Scientist: A lysine on one of the target's loops sits between acidic side chains from our nanobody's CDR3. The target is the head-to-tail stopper, possibly just one domain of it.

The target sequence is: MARKGYNIRLVCAESGCNYTTYTTADTRREETDIRRRYAEKPYRCVRHTHPEEVLSGTNRERSTVLVAGKSEKYPHLDHLYWGKGPGFVSGPGFKAYAEDFPEGTKLIISARIELPEAGGSDVG

The starting nanobody is: QLQLVESGGGLVQAGGSMRLSCAASGSIINDIMGWHRQAPGKQRELVAAIFPGGTYYDDSVKGRFTISRDNTKNTVYLQMNSLKVEDTAVYYCARDGDFWDDEDYWGQGTQVTVSS

Structure prediction before any mutation:
Amino acid sequence: MARKGYNIRLVCAESGCNYTTYTTADTRREETDIRRRYAEKPYRCVRHTHPEEVLSGTNRERSTVLVAGKSEKYPHLDHLYWGKGPGFVSGPGFKAYAEDFPEGTKLIISARIELPEAGGSDVG
Amino acid sequence: QLQLVESGGGLVQAGGSMRLSCAASGSIINDIMGWHRQAPGKQRELVAAIFPGGTYYDDSVKGRFTISRDNTKNTVYLQMNSLKVEDTAVYYCARDGDFWDDEDYWGQGTQVTVSS
Repeated sequence: MARKGYNIRLVCAESGCNYTTYTTADTRREETDIRRRYAEKPYRCVRHTHPEEVLSGTNRERSTVLVAGKSEKYPHLDHLYWGKGPGFVSGPGFKAYAEDFPEGTKLIISARIELPEAGGSDVG
Repeated sequence: QLQLVESGGGLVQAGGSMRLSCAASGSIINDIMGWHRQAPGKQRELVAAIFPGGTYYDDSVKGRFTISRDNTKNTVYLQMNSLKVEDTAVYYCARDGDFWDDEDYWGQGTQVTVSS
């Protein structure tokens, strides 16, 4: 008979940050282990561990190139992967499986924030 | 940031079974997730991986270990059966990087000790 899981609330440990996420445990032992590990190394959200990955008003553009290739970490797999990432990429309006392209194919992904123009003024 | 926490390790007699869990703090649905192990004095080696479209197992564990995941819990499992003394190692859960991020993500590891 399967046990009901335990949801564990994680709050970013950075002072002044209220970002919250959850992780789960299947058993009370796992819950205890998870809570102990986060007490030893508190959870921190991506804004505070890798701010360079978070687009903002002052960090408005990021670009990366993923190359279809065999995995260095999983060299026994005969699939192609985008860089170190997944075998497919899914984003707004597209999906791309590395396996569907020749090895060495580049997937270029960019995101850019364009802020609204400052309020207009009638300048003579 | 995504963080990975392994649990379920411990001491087990040869021939026994054990399940490891890797709880992520965020979605893993599109990721390659893997279990690696490192015995004393040896390099870390890939044991099993799960990804969209399939699984992989090292020859030394095929038929004995099963990797699975529950995307609604963001958790990856390694069911280890018919354990041998040579399976003794620290087991690490790992995620390959996001398509925006080339860095690998590793848990802190959980010790598995198989006694004869």

Colleague: That is target Lys73, numbering each chain sequentially, without an antibody scheme. Every structure and outcome we discuss is a computed prediction, plausible but unverified by measurement.

Scientist: The first trial puts Asp31Tyr in the binder's CDR1 and Gly53Val in CDR2. Does the variant bind less or more avidly than the start?

Colleague: More avidly, by prediction, so it becomes the running best. Neither position holds a steady target contact before or after, which leaves the gain without a direct explanation. Elsewhere, binder Ser7 gains a hydrogen bond to target Asp33, and binder Phe51 trades target His79 for Tyr74.

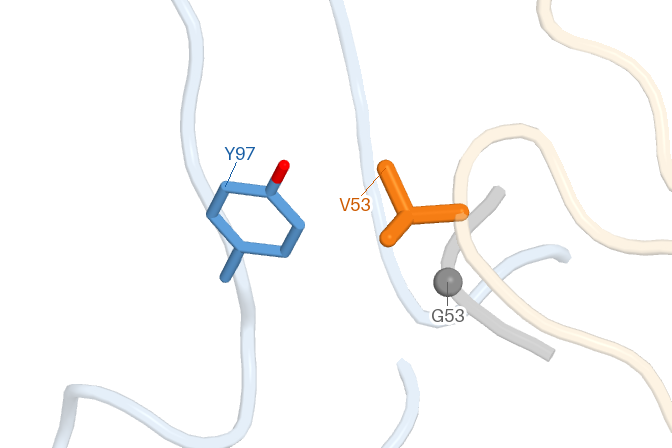
Gly53Val is shown with target Tyr97, with the old residue gray, the new one orange and the target blue. Only one of the repeated predictions is pictured each time, with dashes for its possible hydrogen bonds; the description keeps to bonds found in a majority of the models.

Scientist: If we add Asn30Ser in CDR1 and Tyr56Val in CDR2, would that beat the running best?

Colleague: Probably not; they are predicted to be about even, and neither substitution stays. Ser30 rests against target Phe88, which the asparagine only grazes. Val56 still touches target His76, but gives up the tyrosine's hydrogen bond to it and its contact with target Leu77.

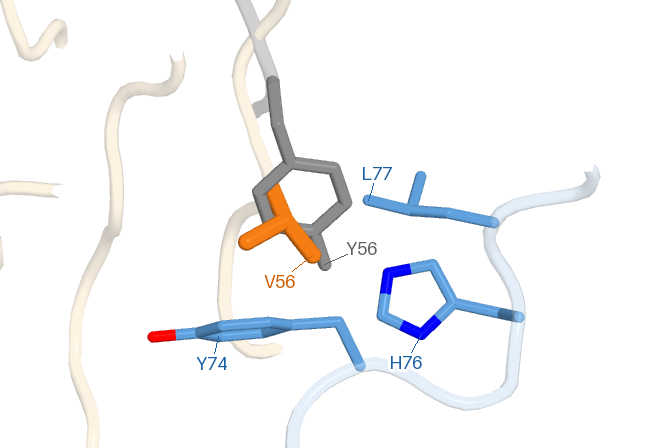
Tyr56Val is shown with target Tyr74, His76 and Leu77.

Scientist: With Gly97Tyr and Asp101Tyr in CDR3, does the nanobody bind more tightly?

Colleague: No, far less tightly in the prediction, so both are dropped. Gly97 skims target Gly85 and Pro86, whereas a tyrosine there lies against Leu66, Lys84 and Gly85. Tyr101 removes a negative charge near target Glu53 and contacts both it and His50. That looks helpful and hardly explains the result, though binder Ser7 loses its hydrogen bond. Perhaps the loop needs glycine's flexibility at 97.

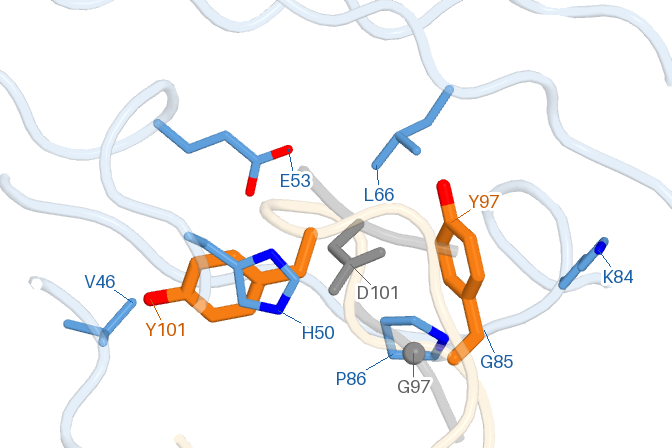
Gly97Tyr and Asp101Tyr are shown with target His50, Glu53, Leu66, Lys84 and Gly85.

Scientist: Do Phe51Leu in CDR2 and Asp104Trp in CDR3 make the association less stable?

Colleague: Yes, the modelled association is less stable, and the running best stands. Leu51 keeps target Leu77 and Tyr81 but loses Tyr74. Trp104 cannot form the aspartate's salt bridge and only brushes target Lys73 and Tyr74. Either new side chain could be the poorer fit.

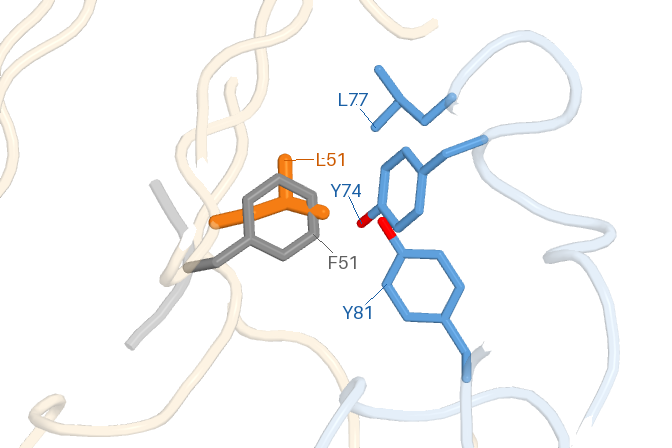
Phe51Leu is shown with target Tyr74, Leu77 and Tyr81.

Scientist: Take Ile32Leu in CDR1 with Trp100Phe in CDR3. Is binding less or more avid?

Colleague: About equally avid, as computed, so neither is kept. Leu32 meets target Tyr74 as isoleucine does, although binder Phe51 loses that contact. Phe100 preserves the tryptophan's backbone hydrogen bond to target Arg62 and its packing against Arg62, Ser63, Thr64 and Ile109. A smaller hydrophobic ring seems adequate in this setting.

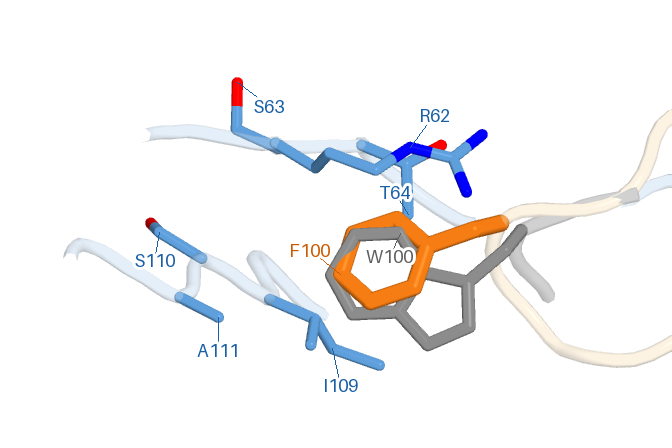
Trp100Phe is shown with target Arg62, Ser63, Thr64 and Ile109.

Scientist: Assuming a variant pairs Phe51Leu with Asp96Leu in CDR3, would it beat the running best?

Colleague: Probably not; it is predicted to fall far short and is discarded. No reliable bound arrangement emerges, so only the old contacts can guide us. Asp96 forms a salt bridge with target Lys73 and a hydrogen bond with Tyr74, and leucine can make neither. That may compound the loss of the Phe51 ring beside the same tyrosine.

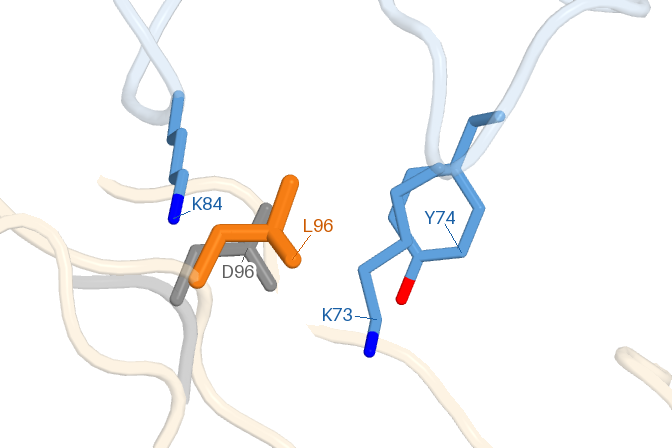
Asp96Leu is shown with target Lys73, Tyr74 and Lys84.

Scientist: Does Asp96Leu together with Asp104Trp give tighter binding?

Colleague: No, predicted binding is far weaker, and the pair is set aside. The binder's placement is uncertain. In the running best both aspartates pair with target Lys73, so I infer that leaving this positive charge without an acidic partner is costly.

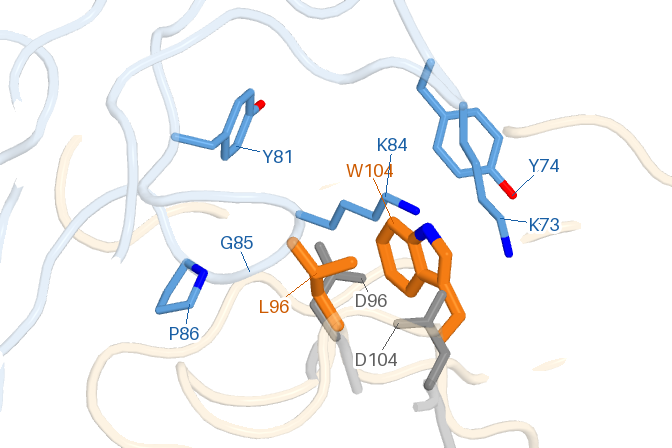
Asp96Leu and Asp104Trp are shown with target Lys73, Tyr74, Tyr81 and Lys84.

Scientist: Do Phe99Leu and Trp100His, side by side in CDR3, destabilize the association?

Colleague: Yes, it is expected to be far less stable, so neither stays. Phe99 lies on a hydrophobic patch of target Leu66, Val89 and Ile109, while Trp100 covers the neighbouring strands. The new contacts cannot be assigned with confidence, but a smaller leucine and a more polar histidine may cover that surface poorly.

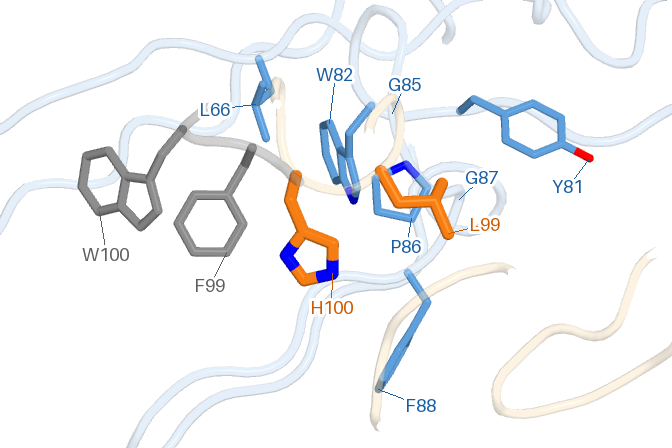
The Phe99Leu and Trp100His variant is laid onto the earlier design's pose, with target Leu66, Tyr81, Trp82 and Phe88.

Scientist: What about Trp100Tyr with Asp102Tyr, also in CDR3: less or more avid?

Colleague: Far less avid, by prediction, and the running best is unchanged. The pair replaces the large ring on the target strands and an aspartate touching target Lys84. With no trustworthy structure for the variant, I cannot say whether the hydroxyl at 100 or the added bulk and lost charge at 102 matter more.

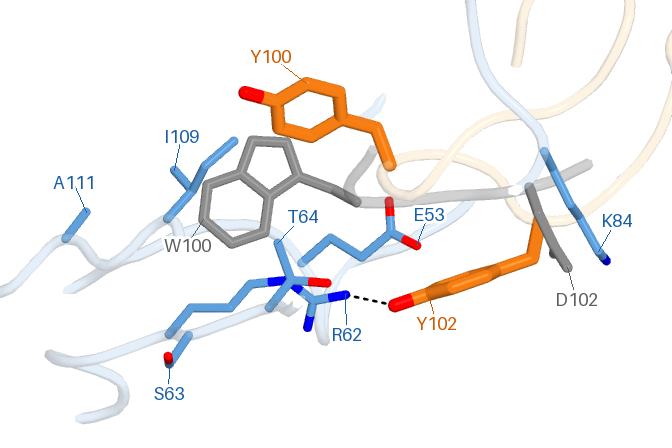
Trp100Tyr and Asp102Tyr are shown with target Glu53, Arg62, Thr64, Lys84 and Ile109.

Scientist: Would a nanobody built with Phe51His and Asp104Asn outdo the running best?

Colleague: Probably not; they come out about level in the model, so it is not adopted. His51 keeps target Leu77 but loses Tyr74 and Tyr81, and Asn104 gives up the salt bridge to target Lys73. Binder Phe99 may compensate, gaining a backbone hydrogen bond to target Lys84 and contact with Gly91 and Pro92. The salt bridge from 104 therefore seems dispensable here.

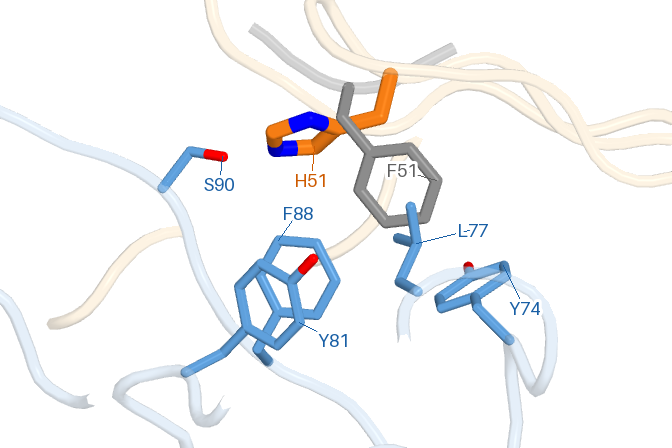
Phe51His is shown with target Tyr74, Leu77 and Tyr81.

Scientist: Does the variant carrying Phe99Ala and Asp104Trp bind more tightly?

Colleague: No, it is computed to bind far less tightly and is dropped. Its position on the target is unresolved. Alanine is probably too short to cover the hydrophobic patch under Phe99, but the bulky replacement for the salt-bridging Asp104 may share the blame.

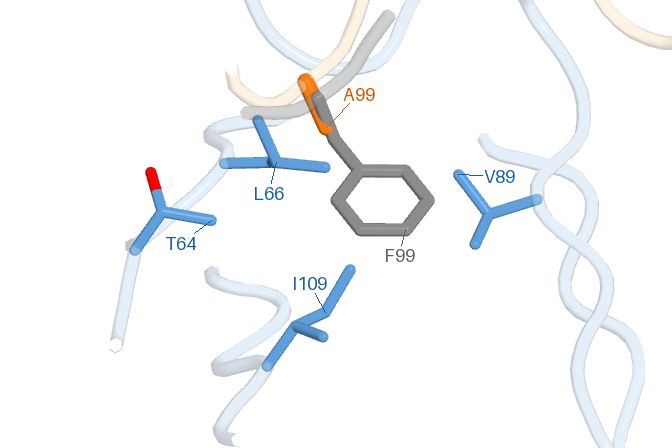
Phe99Ala is shown with target Thr64, Leu66, Val89 and Ile109.

Scientist: Do Asp96Glu and Asp98Gly in CDR3 make the complex less stable?

Colleague: No, the predicted complex is far more stable, and this becomes the running best. Glu96 keeps the salt bridge to target Lys73 and the hydrogen bond to Tyr74, and its longer chain also lies against that tyrosine. Asp98 has no steady contact, while Gly98 lightly touches target Leu66, Gly85 and Pro86. Binder Asn30 now meets target Val89 and hydrogen-bonds to the Ser90 backbone, though binder Phe99 loses target Leu66. Longer reach and a more flexible loop may both help; the trial does not separate them.

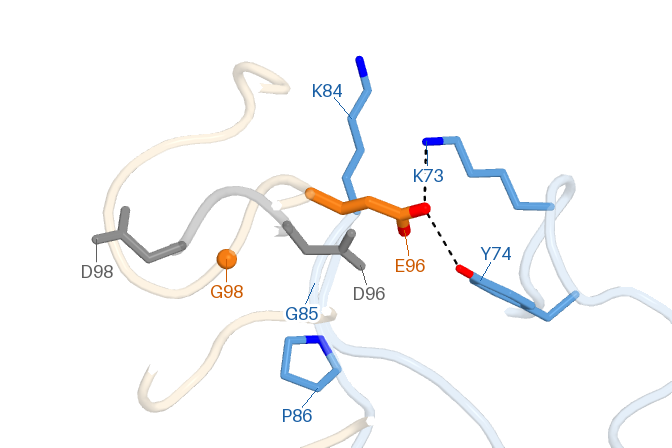
Asp96Glu and Asp98Gly are shown with target Lys73, Tyr74, Lys84, Gly85 and Pro86.

Scientist: From there, do Tyr56Arg and Asp104Lys make binding less or more avid?

Colleague: Far less avid, in the model, so neither is carried forward. Tyr56 rests on target Tyr74 and His76, hydrogen-bonding to the latter, and Asp104 pairs with target Lys73. The variant has no dependable placement, but a positive charge at 104 could repel that lysine in a way neutral asparagine does not.

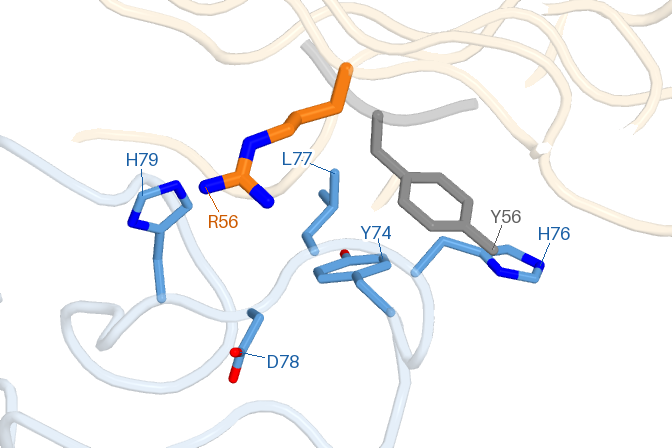
Tyr56Arg is shown with target Tyr74, His76, Leu77, Asp78 and His79.

Scientist: Suppose the binder takes Asn30Gln and Gly98Asn. Would it beat the running best?

Colleague: Probably not; it is expected to trail far behind, and both are rejected. Gln30 keeps the hydrogen bond to target Ser90 but loses Val89, while Asn98 only skims target Gly85 and Pro86. Binder Ile32 loses target Tyr81 and Gly85, and binder Val53 loses target Phe88, suggesting that the larger side chains unsettle the neighbouring packing.

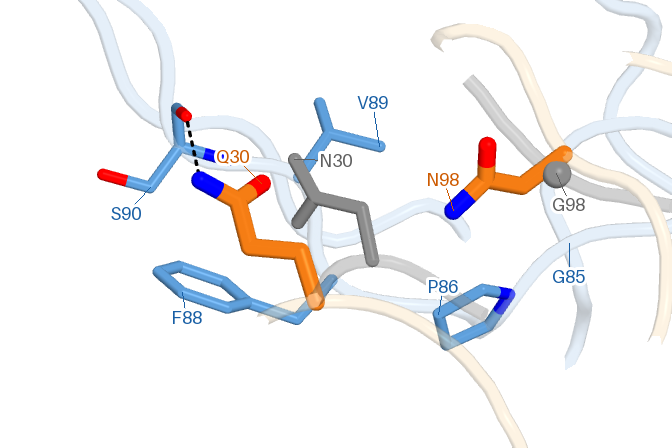
Asn30Gln and Gly98Asn are shown with target Gly85, Pro86, Phe88, Val89 and Ser90.

Scientist: Does Asn30Ser with Phe51Tyr tighten binding?

Colleague: No, computed binding is far looser, so the running best holds. Ser30 exchanges target Val89 and Ser90 for Phe88 and a backbone hydrogen bond with Gly87. Tyr51 keeps target Leu77 but trades Tyr74 and Tyr81 for His79. Ser30 appears tolerated in an earlier trial, so either the tyrosine's hydroxyl is unwelcome or Asn30 matters more in this design.

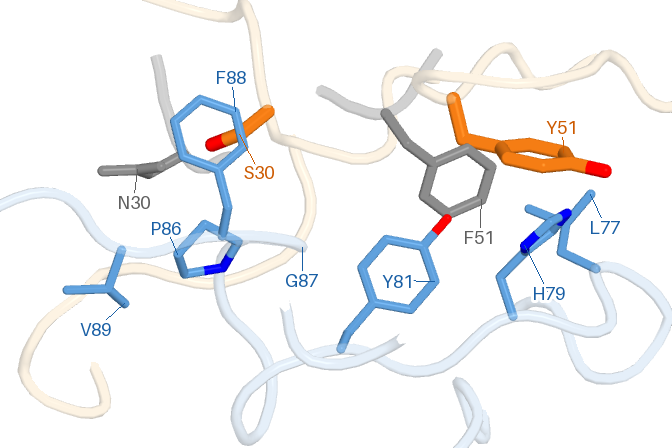
Phe51Tyr and Asn30Ser are shown with target Leu77, His79, Tyr81, Gly87 and Phe88.

Scientist: Is the association less stable with Asn30Asp and Trp100Phe?

Colleague: Yes, far less stable by prediction, and neither is kept. Asp30 loses target Val89 and the hydrogen bond to the Ser90 backbone, perhaps because a carboxylate cannot donate one as an amide can. Phe100 retains target Arg62 through Thr64 but loses Ile109 and Ser110, and binder Phe99 shifts off target Phe94 and Ile109. Either substitution could be responsible.

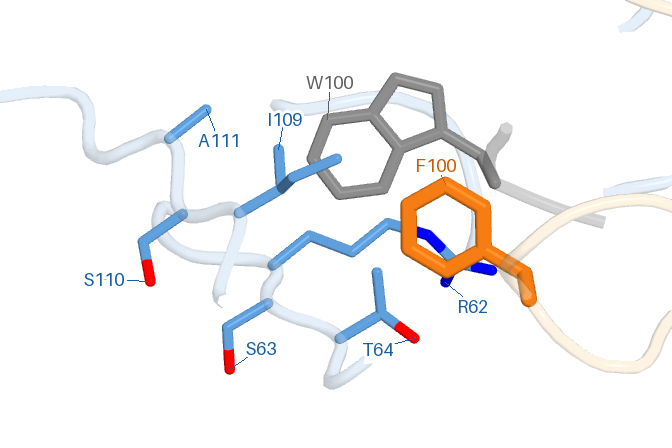
Trp100Phe is shown with target Arg62, Ser63, Thor64, Ile109, Ser110 and Ala111.

Scientist: Which design is best overall?

Colleague: The one carrying Asp31Tyr, Gly53Val, Asp96Glu and Asp98Gly. It is predicted to bind far better than the start, with a confidently modelled interface.

Its sequence is: QLQLVESGGGLVQAGGSMRLSCAASGSIINYIMGWHRQAPGKQRELVAAIFPVGTYYDDSVKGRFTISRDNTKNTVYLQMNSLKVEDTAVYYCAREGGFWDDEDYWGQGTQVTVSS

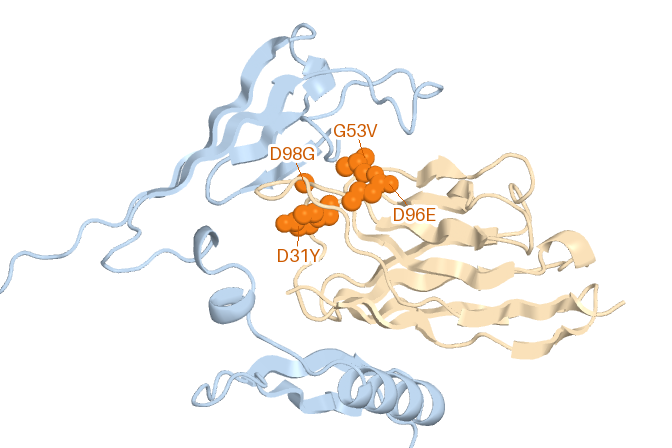
The final complex shows the target in pale blue and the binder in pale orange, with side chains that differ from the start as orange spheres.

Scientist: So what does this target want from a binder?

Colleague: The predictions favor an acid at binder 96 against target Lys73 and Tyr74, best as glutamate paired with glycine at 98. They favor hydrophobic rings at 99 and 100 over the target strands around Ile109, and asparagine at 30 reaching the target Ser90 backbone. Binder Ile32, Phe51 and Tyr56 gather around target Tyr74, though each tolerates some change. Tyr31 and Val53 help as a pair, for unclear reasons. The binder framework also contributes contacts, including Arg19 with target Asp26 and Glu30, but no trial probes them.

Because the substitutions come in pairs, the warnings are inferences. The predictions disfavor replacing the acid at 96 with leucine, enlarging the glycines at 97 and 98, shrinking Phe99, putting a more polar ring at 100, or placing tryptophan or a positive charge at 104.